# Designing a minibinder for an actinomycete NUDIX hydrolase

The starting design is a helical minibinder of 72 residues, directed at a NUDIX hydrolase from Actinomycetes.

Target sequence: MKPHAEIDQVWPRDGHIRLVGHVHGMPAEGDWRMLVVRRARPDQRLEYPARVQGTRFESELPITDLLASERAALEEWDIHLTDGEVELRAGRQLDDIRGKKKIMVFPQQRVQDLSVRPYYTVKDNLSLECRTGAAL

Starting binder: SIKEEAKRIAIEKLRKGNERFRKGSIELFEKLKKGEITDEELVKKVVELAKKEGVSPLIAESLAHTFDALAQ

Backbone model:
């Protein structure tokens, strides 16, 4: 299996999204950071420190940072982990369970007119769904 | 409402298990509300219960996160 950032826990609460996981398939030495990449505009990236102990990492983002200008009604942000040399897609790949998008339903959070919800993609990778102008 | 939707999702996930899974999961939810366990402990314990009772660990994780949202 290719190296990736395996997600163990996702905590969408209190105006934040906190992630716990581990670097899989390569050494986790170095200075790791979480990247939150706007899928429609991938040059727009949010960057956050990641706390690493062994292979285990923790990181979090405030949902207010997802209030990007010129948002479409639906924006998707993809989660990655980087040490400055490699960029690892974050996902949940190590169990035998496929189709997590339909099984793992996370609660949404709101800021202004934006609704934010983590989700697993059809490839079982972790992303954030951001909807603007959702019903109040 | 958000809490009504969370209740509906929790009931749906509870129905995926047997009586022991449902009773044990609700007991863990009550402990969370009382502050006797943390949210991380809740997820671990519901998943362990699901494995014991033949329920998908992902169903258990989804249920535990729904319980956490309901407890707020």
């Amino acid at each position: 299996m290719k190296p990736h950032a395996e997600i163990d826990q996702v905590w969408p609460r209190d105006g934040h999204i906190r992630l716990v996981g581990h670097v899989h398939g390569m050494p986790a030495e170095g200075d790791w950071r979480m990247l939150v990449v706007r899928r429609a505009r991938p040059d727009q990236r949010l960057e956050y420190p990641a706390r690493v102990q062994g292979t285990r990492f923790e990181s979090e983002l405030p949902i207010t940072d997802l209030l990007a200008s010129e948002r479409a009604a639906l924006e998707e942000w993809d989660i990655h982990l980087t040490d400055g040399e490699v960029e690892l897609r974050a996902g949940r790949q190590l169990d035998d369970i496929r189709g997590k998008k339909k099984i793992m339903v996370f609660p949404q959070q709101r800021v202004q007119d934006l609704s934010v919800r983590p989700y697993y993609t059809v490839k079982d990778n972790l992303s954030l769904e951001c909807r603007t102008g959702a019903a109040l | 409402s958000i809490k009504e939707e969370a209740k509906r999702i929790a009931i749906e996930k509870l129905r995926k298990g047997n009586e022991r899974f449902r009773k044990g999961s609700i007991e863990l939810f009550e402990k969370l509300k009382k502050g006797e366990i943390t949210d991380e402990e809740l997820v671990k314990k519901v998943v362990e219960l699901a494995k014991k009772e033949g329920v998908s660990p992902l169903i258990a994780e989804s249920l535990a996160h729904t319980f956490d949202a309901l407890a707020q």

Binder helix 4 makes most of the contacts. Its Leu58, Glu61 and Ser62 meet the target around Arg92 and Ile97 to Met104, while its His65, Asp68 and Ala69 lie near target Trp11, Arg13, Phe106 and Pro107. Helix 3 also reaches target Trp11 and Arg13, and helix 1 touches target Ile103 and Val105.

All structures and binding effects here are computed estimates that still need confirming by experiment. Each step mutates the incumbent, the best design so far, and is compared with it.

## 1. Leu58Glu

The Leu58Glu variant's predicted affinity for the target is lower than that of the starting design. Binder Leu58 nestles among target Ile97, Lys100 and Ile103, whereas the glutamate variant has no reliable modelled placement. A carboxylate probably suits this largely greasy patch poorly, even with a lysine nearby. Leucine stays.

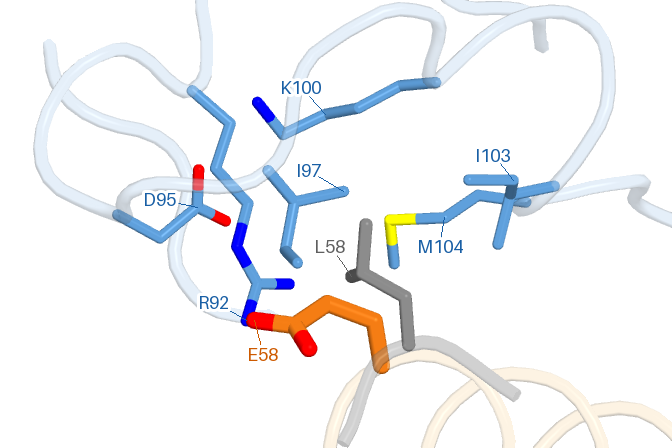
Leu58Glu near target Ile97, Lys100 and Ile103, with the old side chain in gray, the new one in orange and target residues in blue. The close-ups each come from a single predicted structure, whose polar contacts are dashed; only those that persist from model to model count as bonds in the text.

## 2. Lys13Asn/Arg15Lys/Glu19Arg

When you put Lys13Asn/Arg15Lys/Glu19Arg into the binder, predicted affinity rises. Binder Lys13 gives up a hydrogen bond to the backbone of target Ile103, and none of the new side chains touches the target consistently. Binder Leu58 does gain contact with target Met104, but the contacts offer no clear explanation, and no single mutation can take the credit. This variant becomes the incumbent.

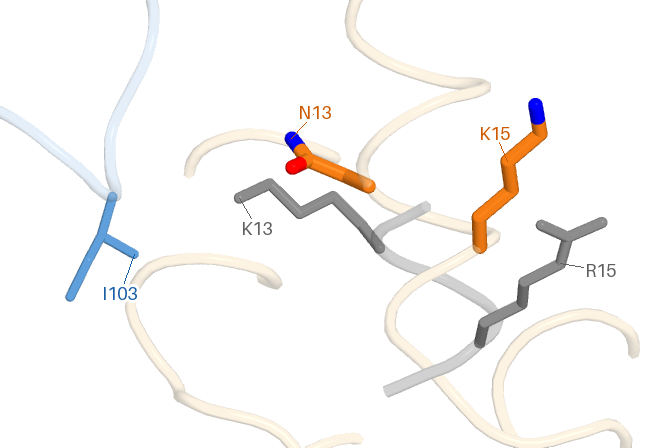
Lys13Asn and Arg15Lys, shown with target Ile103.

## 3. Leu58Asn

Leu58Asn gives a binder predicted to be looser than the incumbent. The asparagine hydrogen-bonds to target Arg92 and Asp95 and still touches Ile97, but loses the leucine's contacts with target Lys100, Ile103 and Met104. The new polar bonds apparently cannot repay the lost hydrophobic packing, so leucine is kept.

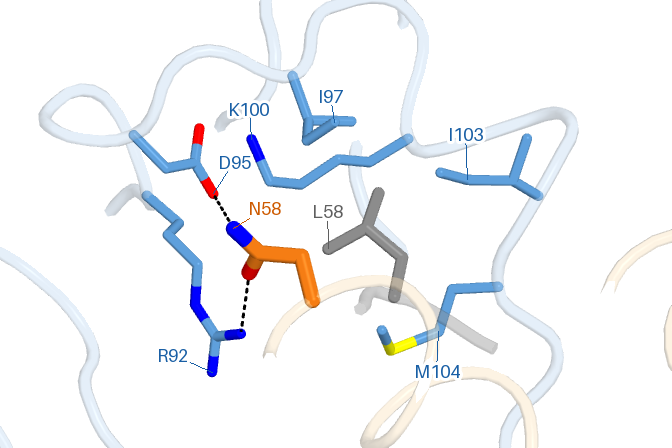
Leu58Asn among target Arg92, Asp95, Ile97, Ile103 and Met104.

## 4. Glu5Asp/Leu58Lys/Glu61Leu

The predicted affinity of Glu5Asp/Leu58Lys/Glu61Leu is far below the incumbent's, and the variant is dropped. In the incumbent, binder Glu5 rests against target Pro107 and Gln108, and binder Glu61 forms a salt bridge with target Arg92. The variant's placement is too uncertain to say what replaces these contacts. A charge at position 58 is a plausible cause, given steps 1 and 3, but it is not isolated here.

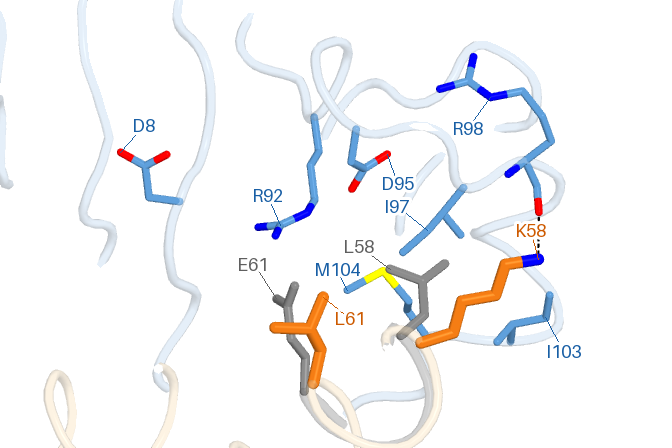
Leu58Lys and Glu61Leu near target Arg92, Ile97, Ile103 and Met104.

## 5. Ala64Pro

With Ala64Pro in the binder, predicted affinity falls sharply and no dependable complex emerges. Binder Ala64 only grazes target Trp11, so there is little direct contact to lose. Proline, however, lacks the amide hydrogen that a helix needs, and it probably distorts helix 4, which carries much of the interface. Alanine stays.

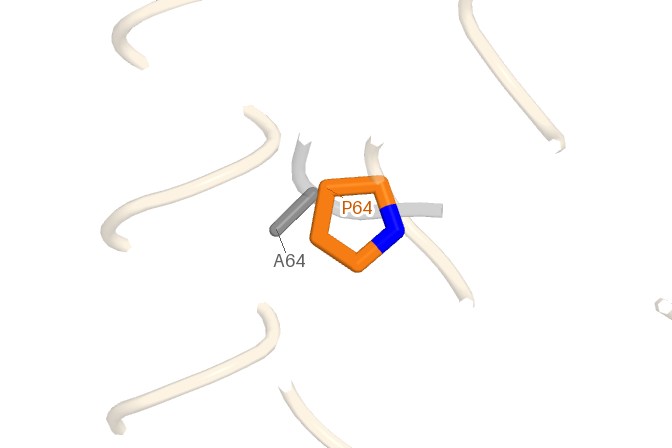
Ala64Pro, with no target residue close enough to be drawn.

## 6. Arg8Glu/Leu58Lys/Ser62Asp

Arg8Glu/Leu58Lys/Ser62Asp is expected to bind far more loosely than the incumbent and is set aside. Binder Arg8 has no lasting target contact, but binder Ser62 lies against target Met104 and hydrogen-bonds to the backbone of Val105. The variant cannot be placed with confidence. Charges at both 58 and 62 may be costly to bury against this nonpolar stretch, though their effects cannot be separated.

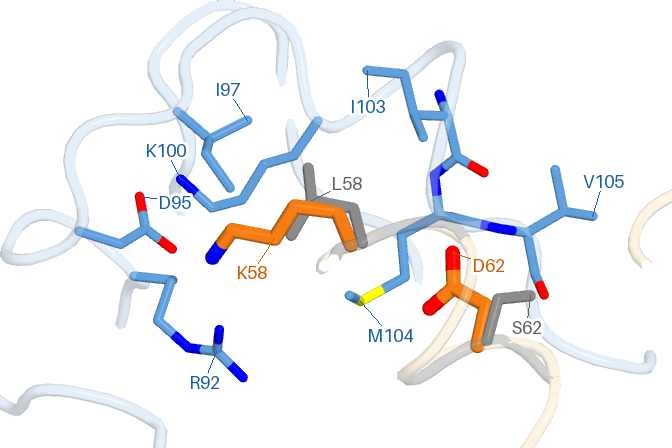
Leu58Lys and Ser62Asp laid onto the incumbent's pose, near target Ile97, Ile103, Met104 and Val105.

## 7. Gln72Trp

The Gln72Trp variant's computed affinity is lower than the incumbent's. At the binder's C-terminus, glutamine and tryptophan both lie against target Arg13, so the contacts do not explain the drop. An indole can stack with arginine, but no benefit shows here, and glutamine is retained.

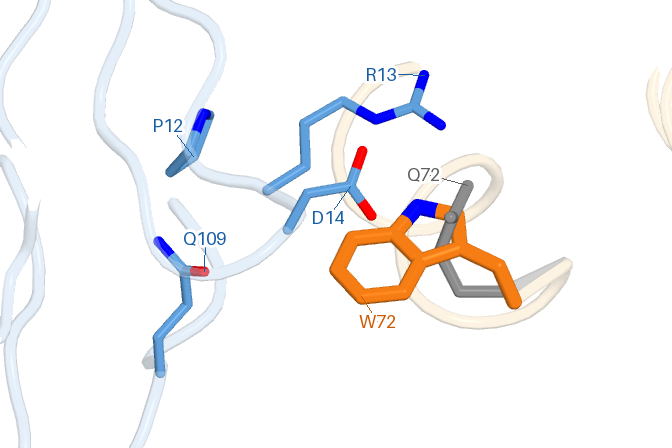
Gln72Trp near target Pro12, Arg13 and Asp14, with the old binder laid onto the new pose.

## 8. His65Asn

When His65Asn goes into the binder, predicted affinity falls. Binder His65 touches both Trp11 and Phe106 of the target, while asparagine keeps only Phe106. Binder Asp68 picks up some packing with target Arg13, apparently too little to compensate. The histidine ring seems better able than a small amide to span these aromatic side chains, and it stays.

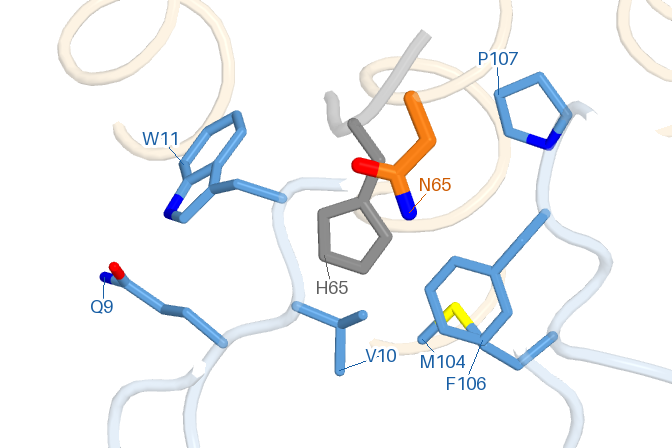
His65Asn beside target Trp11, Phe106 and Pro107.

## 9. Asp68Arg

Asp68Arg gives a binder predicted to be far tighter, and it becomes the incumbent. Binder Asp68 touches target Trp11 and forms a salt bridge with target Arg13. Arginine trades that bridge for a close approach of like charges, but it lies against both residues and hydrogen-bonds to the backbone of target Pro12.

The rest of the interface adjusts. Binder Glu40 now pairs with target Arg13, binder Ile2 meets target Arg110, and binder His65 reaches target Pro107. Binder Asp39 loses target Trp11, and binder Leu58 loses target Met104. Arginine's reach and backbone bond probably outweigh the repulsion, which the nearby acidic residues may soften.

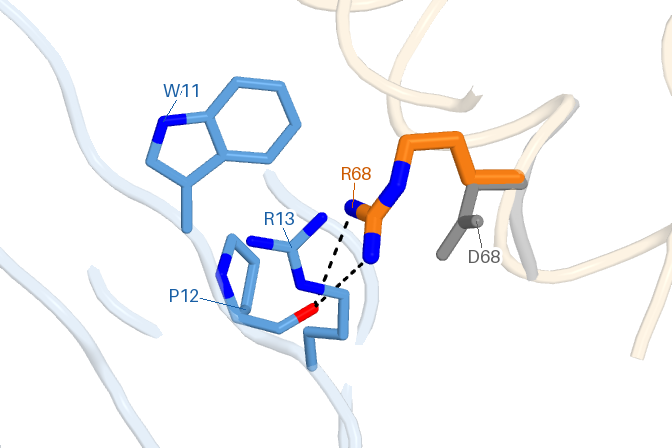
Asp68Arg with target Trp11, Pro12 and Arg13, the old binder laid onto the new pose.

## 10. Thr66His

The Thr66His variant's predicted affinity is higher than the incumbent's. Binder Thr66 only brushes target Val105 and Pro107, whereas histidine sits firmly against Val105, Phe106 and Pro107. The ring seems to fill space that threonine leaves open along this loop, outweighing the lost packing between binder Glu5 and target Gln108. His66 is carried forward.

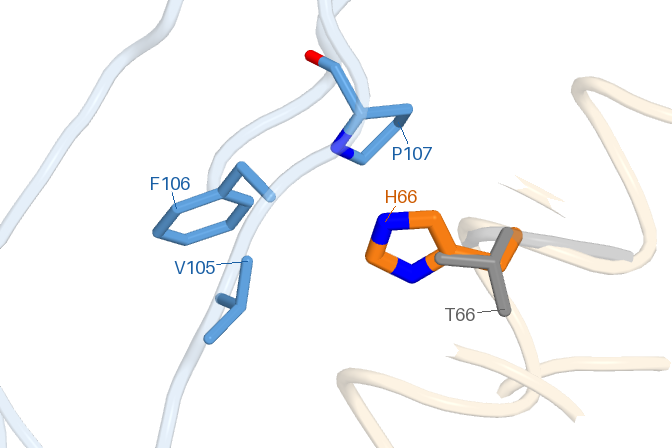
Thr66His beside target Val105, Phe106 and Pro107.

## 11. Asp39Leu/Ser62Phe/Arg68Trp

Putting Asp39Leu/Ser62Phe/Arg68Trp into the binder lowers predicted affinity steeply. Leu39 swaps a salt bridge with target Arg13 for packing against Trp11 and Arg13. Phe62 spreads over target Met104, Val105 and Phe106 but lacks serine's bond to the Val105 backbone, which binder His66 now contacts by a hydrogen bond. Trp68 keeps target Arg13 and loses Trp11 and the Pro12 backbone bond.

Binder Leu58, Ile59 and Glu61 also lose packing with target Lys100, Ile103 and Met104 respectively, suggesting that the extra bulk unseats helix 4. No one mutation can be blamed, and none is kept.

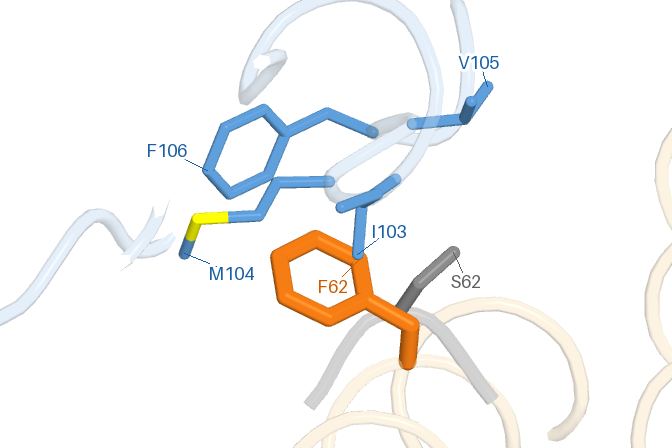
Ser62Phe beside target Ile103, Met104, Val105 and Phe106.

## 12. Asp39Asn

Asp39Asn leaves the binder about on par with the incumbent in predicted affinity. On helix 3, the aspartate's salt bridge to target Arg13 gives way to contact with target Trp11. Binder Glu40 switches from target Arg13 to Arg18, and binder Pro57 settles against target Ile97. The Arg13 salt bridges thus appear replaceable. With no gain, the incumbent stands.

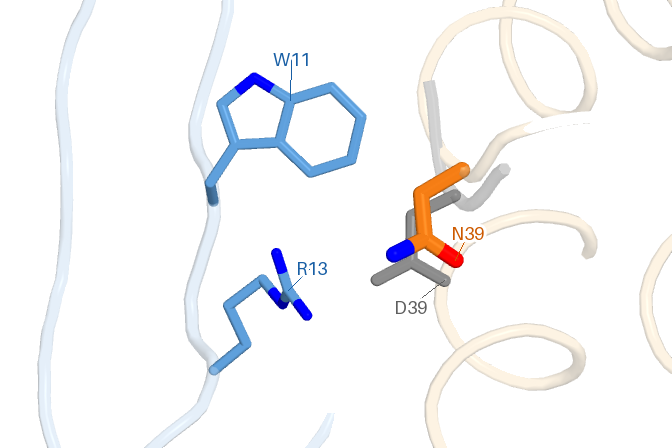
Asp39Asn near target Trp11 and Arg13.

## 13. Glu40Ile/Pro57Ser/Glu61Gln

The Glu40Ile/Pro57Ser/Glu61Gln variant's computed affinity is far lower than the incumbent's. Ile40 and Gln61 keep their contacts with target Trp11 and Met104 but lose the salt bridges to target Arg13 and Arg92. Binder position 57 goes from grazing target Ile97 to grazing Arg92. Losing these charge pairs together may matter, as may removing proline near the start of helix 4, but the cause is unresolved. The variant is discarded.

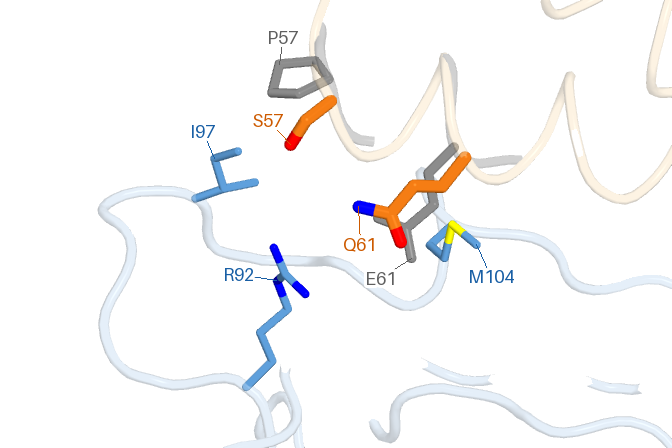
Glu61Gln and Pro57Ser near target Arg92, Ile97 and Met104.

## 14. Glu61Leu

When Glu61Leu goes in alone, predicted affinity holds. Leucine gives up the salt bridge to target Arg92 and keeps the contact with target Met104, so that bridge seems dispensable when a nonpolar side chain takes its place. This also makes Leu61 a less likely cause of the loss in step 4, although the background differs. Glu61 remains.

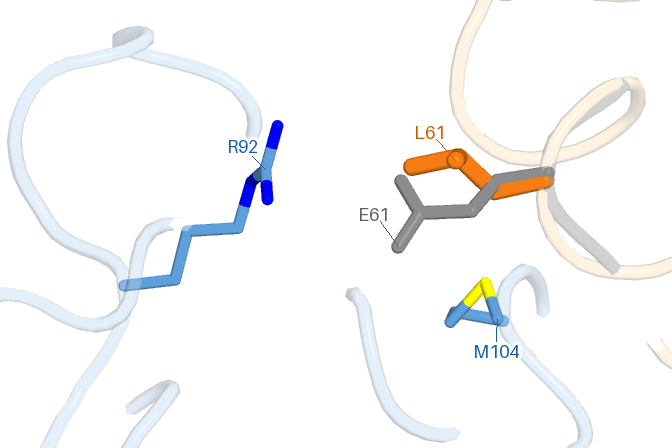
Glu61Leu with target Arg92 and Met104.

## 15. Asp39Ala/Glu61Gln/His66Tyr

Asp39Ala/Glu61Gln/His66Tyr yields a binder predicted to be far looser, with no trustworthy placement on the target. It removes the charges that pair with target Arg13 and Arg92 and enlarges the ring facing target Val105 to Pro107. Each charge could be replaced singly in steps 12 and 14, so crowding by tyrosine or the combined changes may be responsible. The incumbent stays.

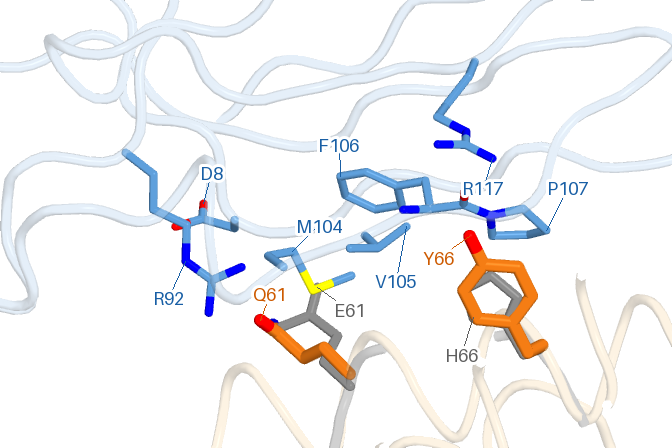
His66Tyr and Glu61Gln laid onto the incumbent's pose, near target Arg92, Met104, Val105, Phe106 and Pro107.

## 16. Ile9Gln

The Ile9Gln variant's predicted affinity is about the same as the incumbent's. Both side chains reach from helix 1 to target Val105, so this contact seems not to need a strictly hydrophobic residue. Binder Glu5 loses a hydrogen bond to target Gln108, while binder Arg68 no longer has its charge close to target Arg13. Isoleucine is retained.

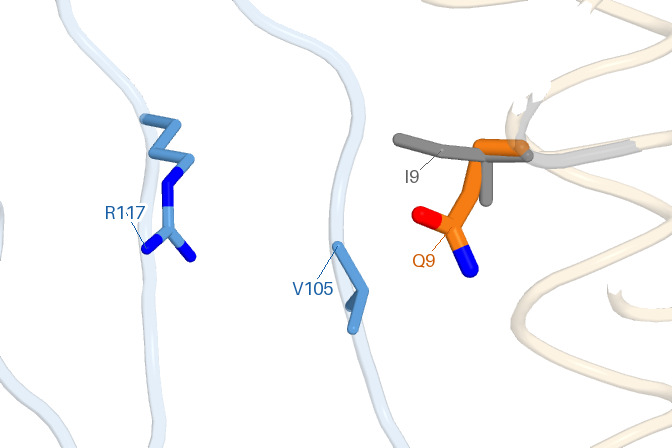
Ile9Gln near target Val105 and Arg117.

## 17. Ile59Asn

With Ile59Asn in the binder, computed affinity holds. Binder Ile59 rests against target Ile103, which asparagine only skims. That contact apparently contributes little, in contrast to neighbouring position 58, where the same polar residue lowers predicted affinity. The incumbent is unchanged.

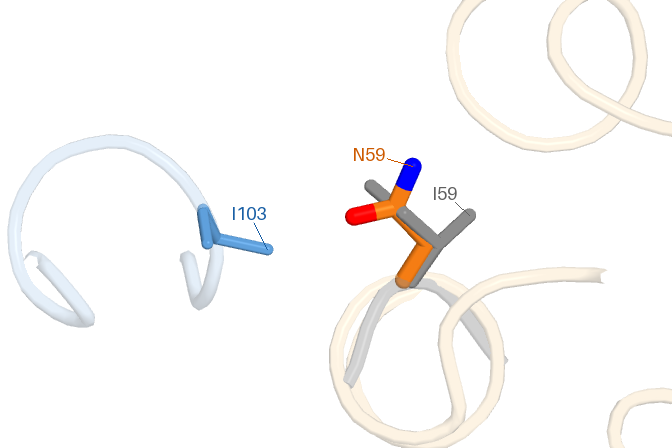
Ile59Asn beside target Ile103.

## 18. Glu5Leu

Glu5Leu is expected to bind about as tightly as the incumbent. Binder Glu5 hydrogen-bonds to target Gln108 and forms a salt bridge with target Arg117, whereas leucine makes only glancing contact with target Gln108 and Leu136. Binder Ile2 also loses target Arg110. These interactions probably add little, as is common for polar pairs competing with water. Glutamate stays.

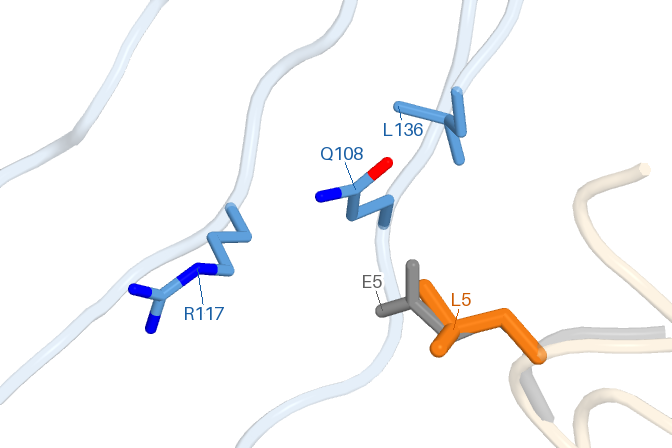
Glu5Leu near target Gln108, Arg117 and Leu136.

## 19. Glu5Thr/Glu61Phe/Arg68Leu

The Glu5Thr/Glu61Phe/Arg68Leu variant's predicted affinity is lower than the incumbent's. Thr5 has no lasting target contact, Phe61 keeps target Met104 without the Arg92 salt bridge, and Leu68 only grazes target Trp11 and Arg13, with no bond to Pro12. Binder Glu40 and Ala69 lose target Arg13 and Pro107, while binder Pro57 and His65 gain target Ile97 and Pro12. Since positions 5 and 61 each tolerate leucine, losing Arg68 is the likeliest cause, though it is not isolated. The variant is not kept.

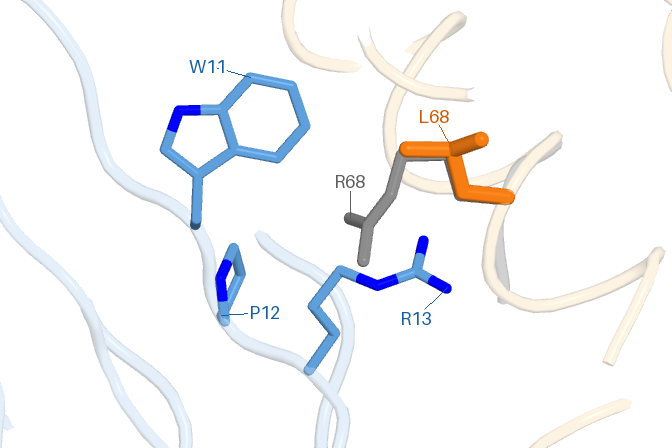
Arg68Leu with target Trp11, Pro12 and Arg13.

## The resulting design

The best design is the incumbent from step 10, carrying Lys13Asn/Arg15Lys/Glu19Arg/Thr66His/Asp68Arg. It is predicted to bind far more tightly than the starting design, and its interface is modelled with confidence.

Final binder: SIKEEAKRIAIENLKKGNRRFRKGSIELFEKLKKGEITDEELVKKVVELAKKEGVSPLIAESLAHHFRALAQ

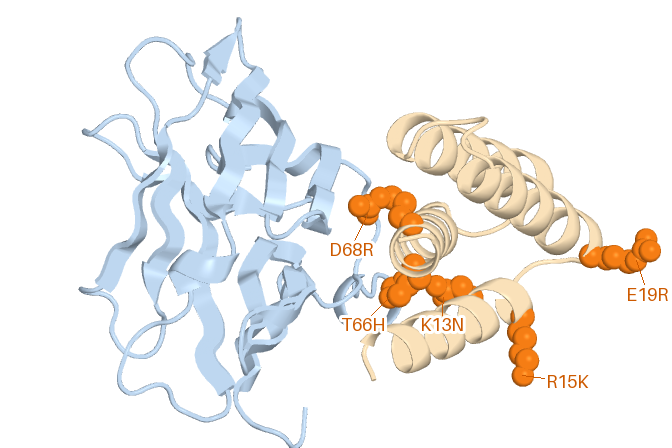
The whole final complex, with the target in pale blue, the binder in pale orange and the side chains that differ from the start as orange spheres.

## What this target wants from a binder

The predictions favor an intact helix 4 with close-fitting side chains at binder positions 58, 65, 66 and 68. Position 58 calls for a hydrophobic residue such as leucine against target Ile97, Lys100 and Ile103. Histidine suits 65, between target Trp11 and Phe106, and also 66, along target Val105 to Pro107. At 68, arginine gives the largest predicted gain, lying against target Trp11 and Arg13 and bonding to the Pro12 backbone despite the like charge nearby. A small serine at 62 is worth keeping, although it is only ever changed alongside other residues.

Binder positions 5, 9, 39, 59 and 61 each accept the single substitution tried with little predicted effect, so the salt bridges tested this way appear individually optional. The predictions argue against polar or charged residues at 58, proline at 64, asparagine at 65 and tryptophan at 72. They also discourage replacing several acidic contacts together or adding bulk at several interface positions at once, though those combinations do not reveal which mutation is responsible.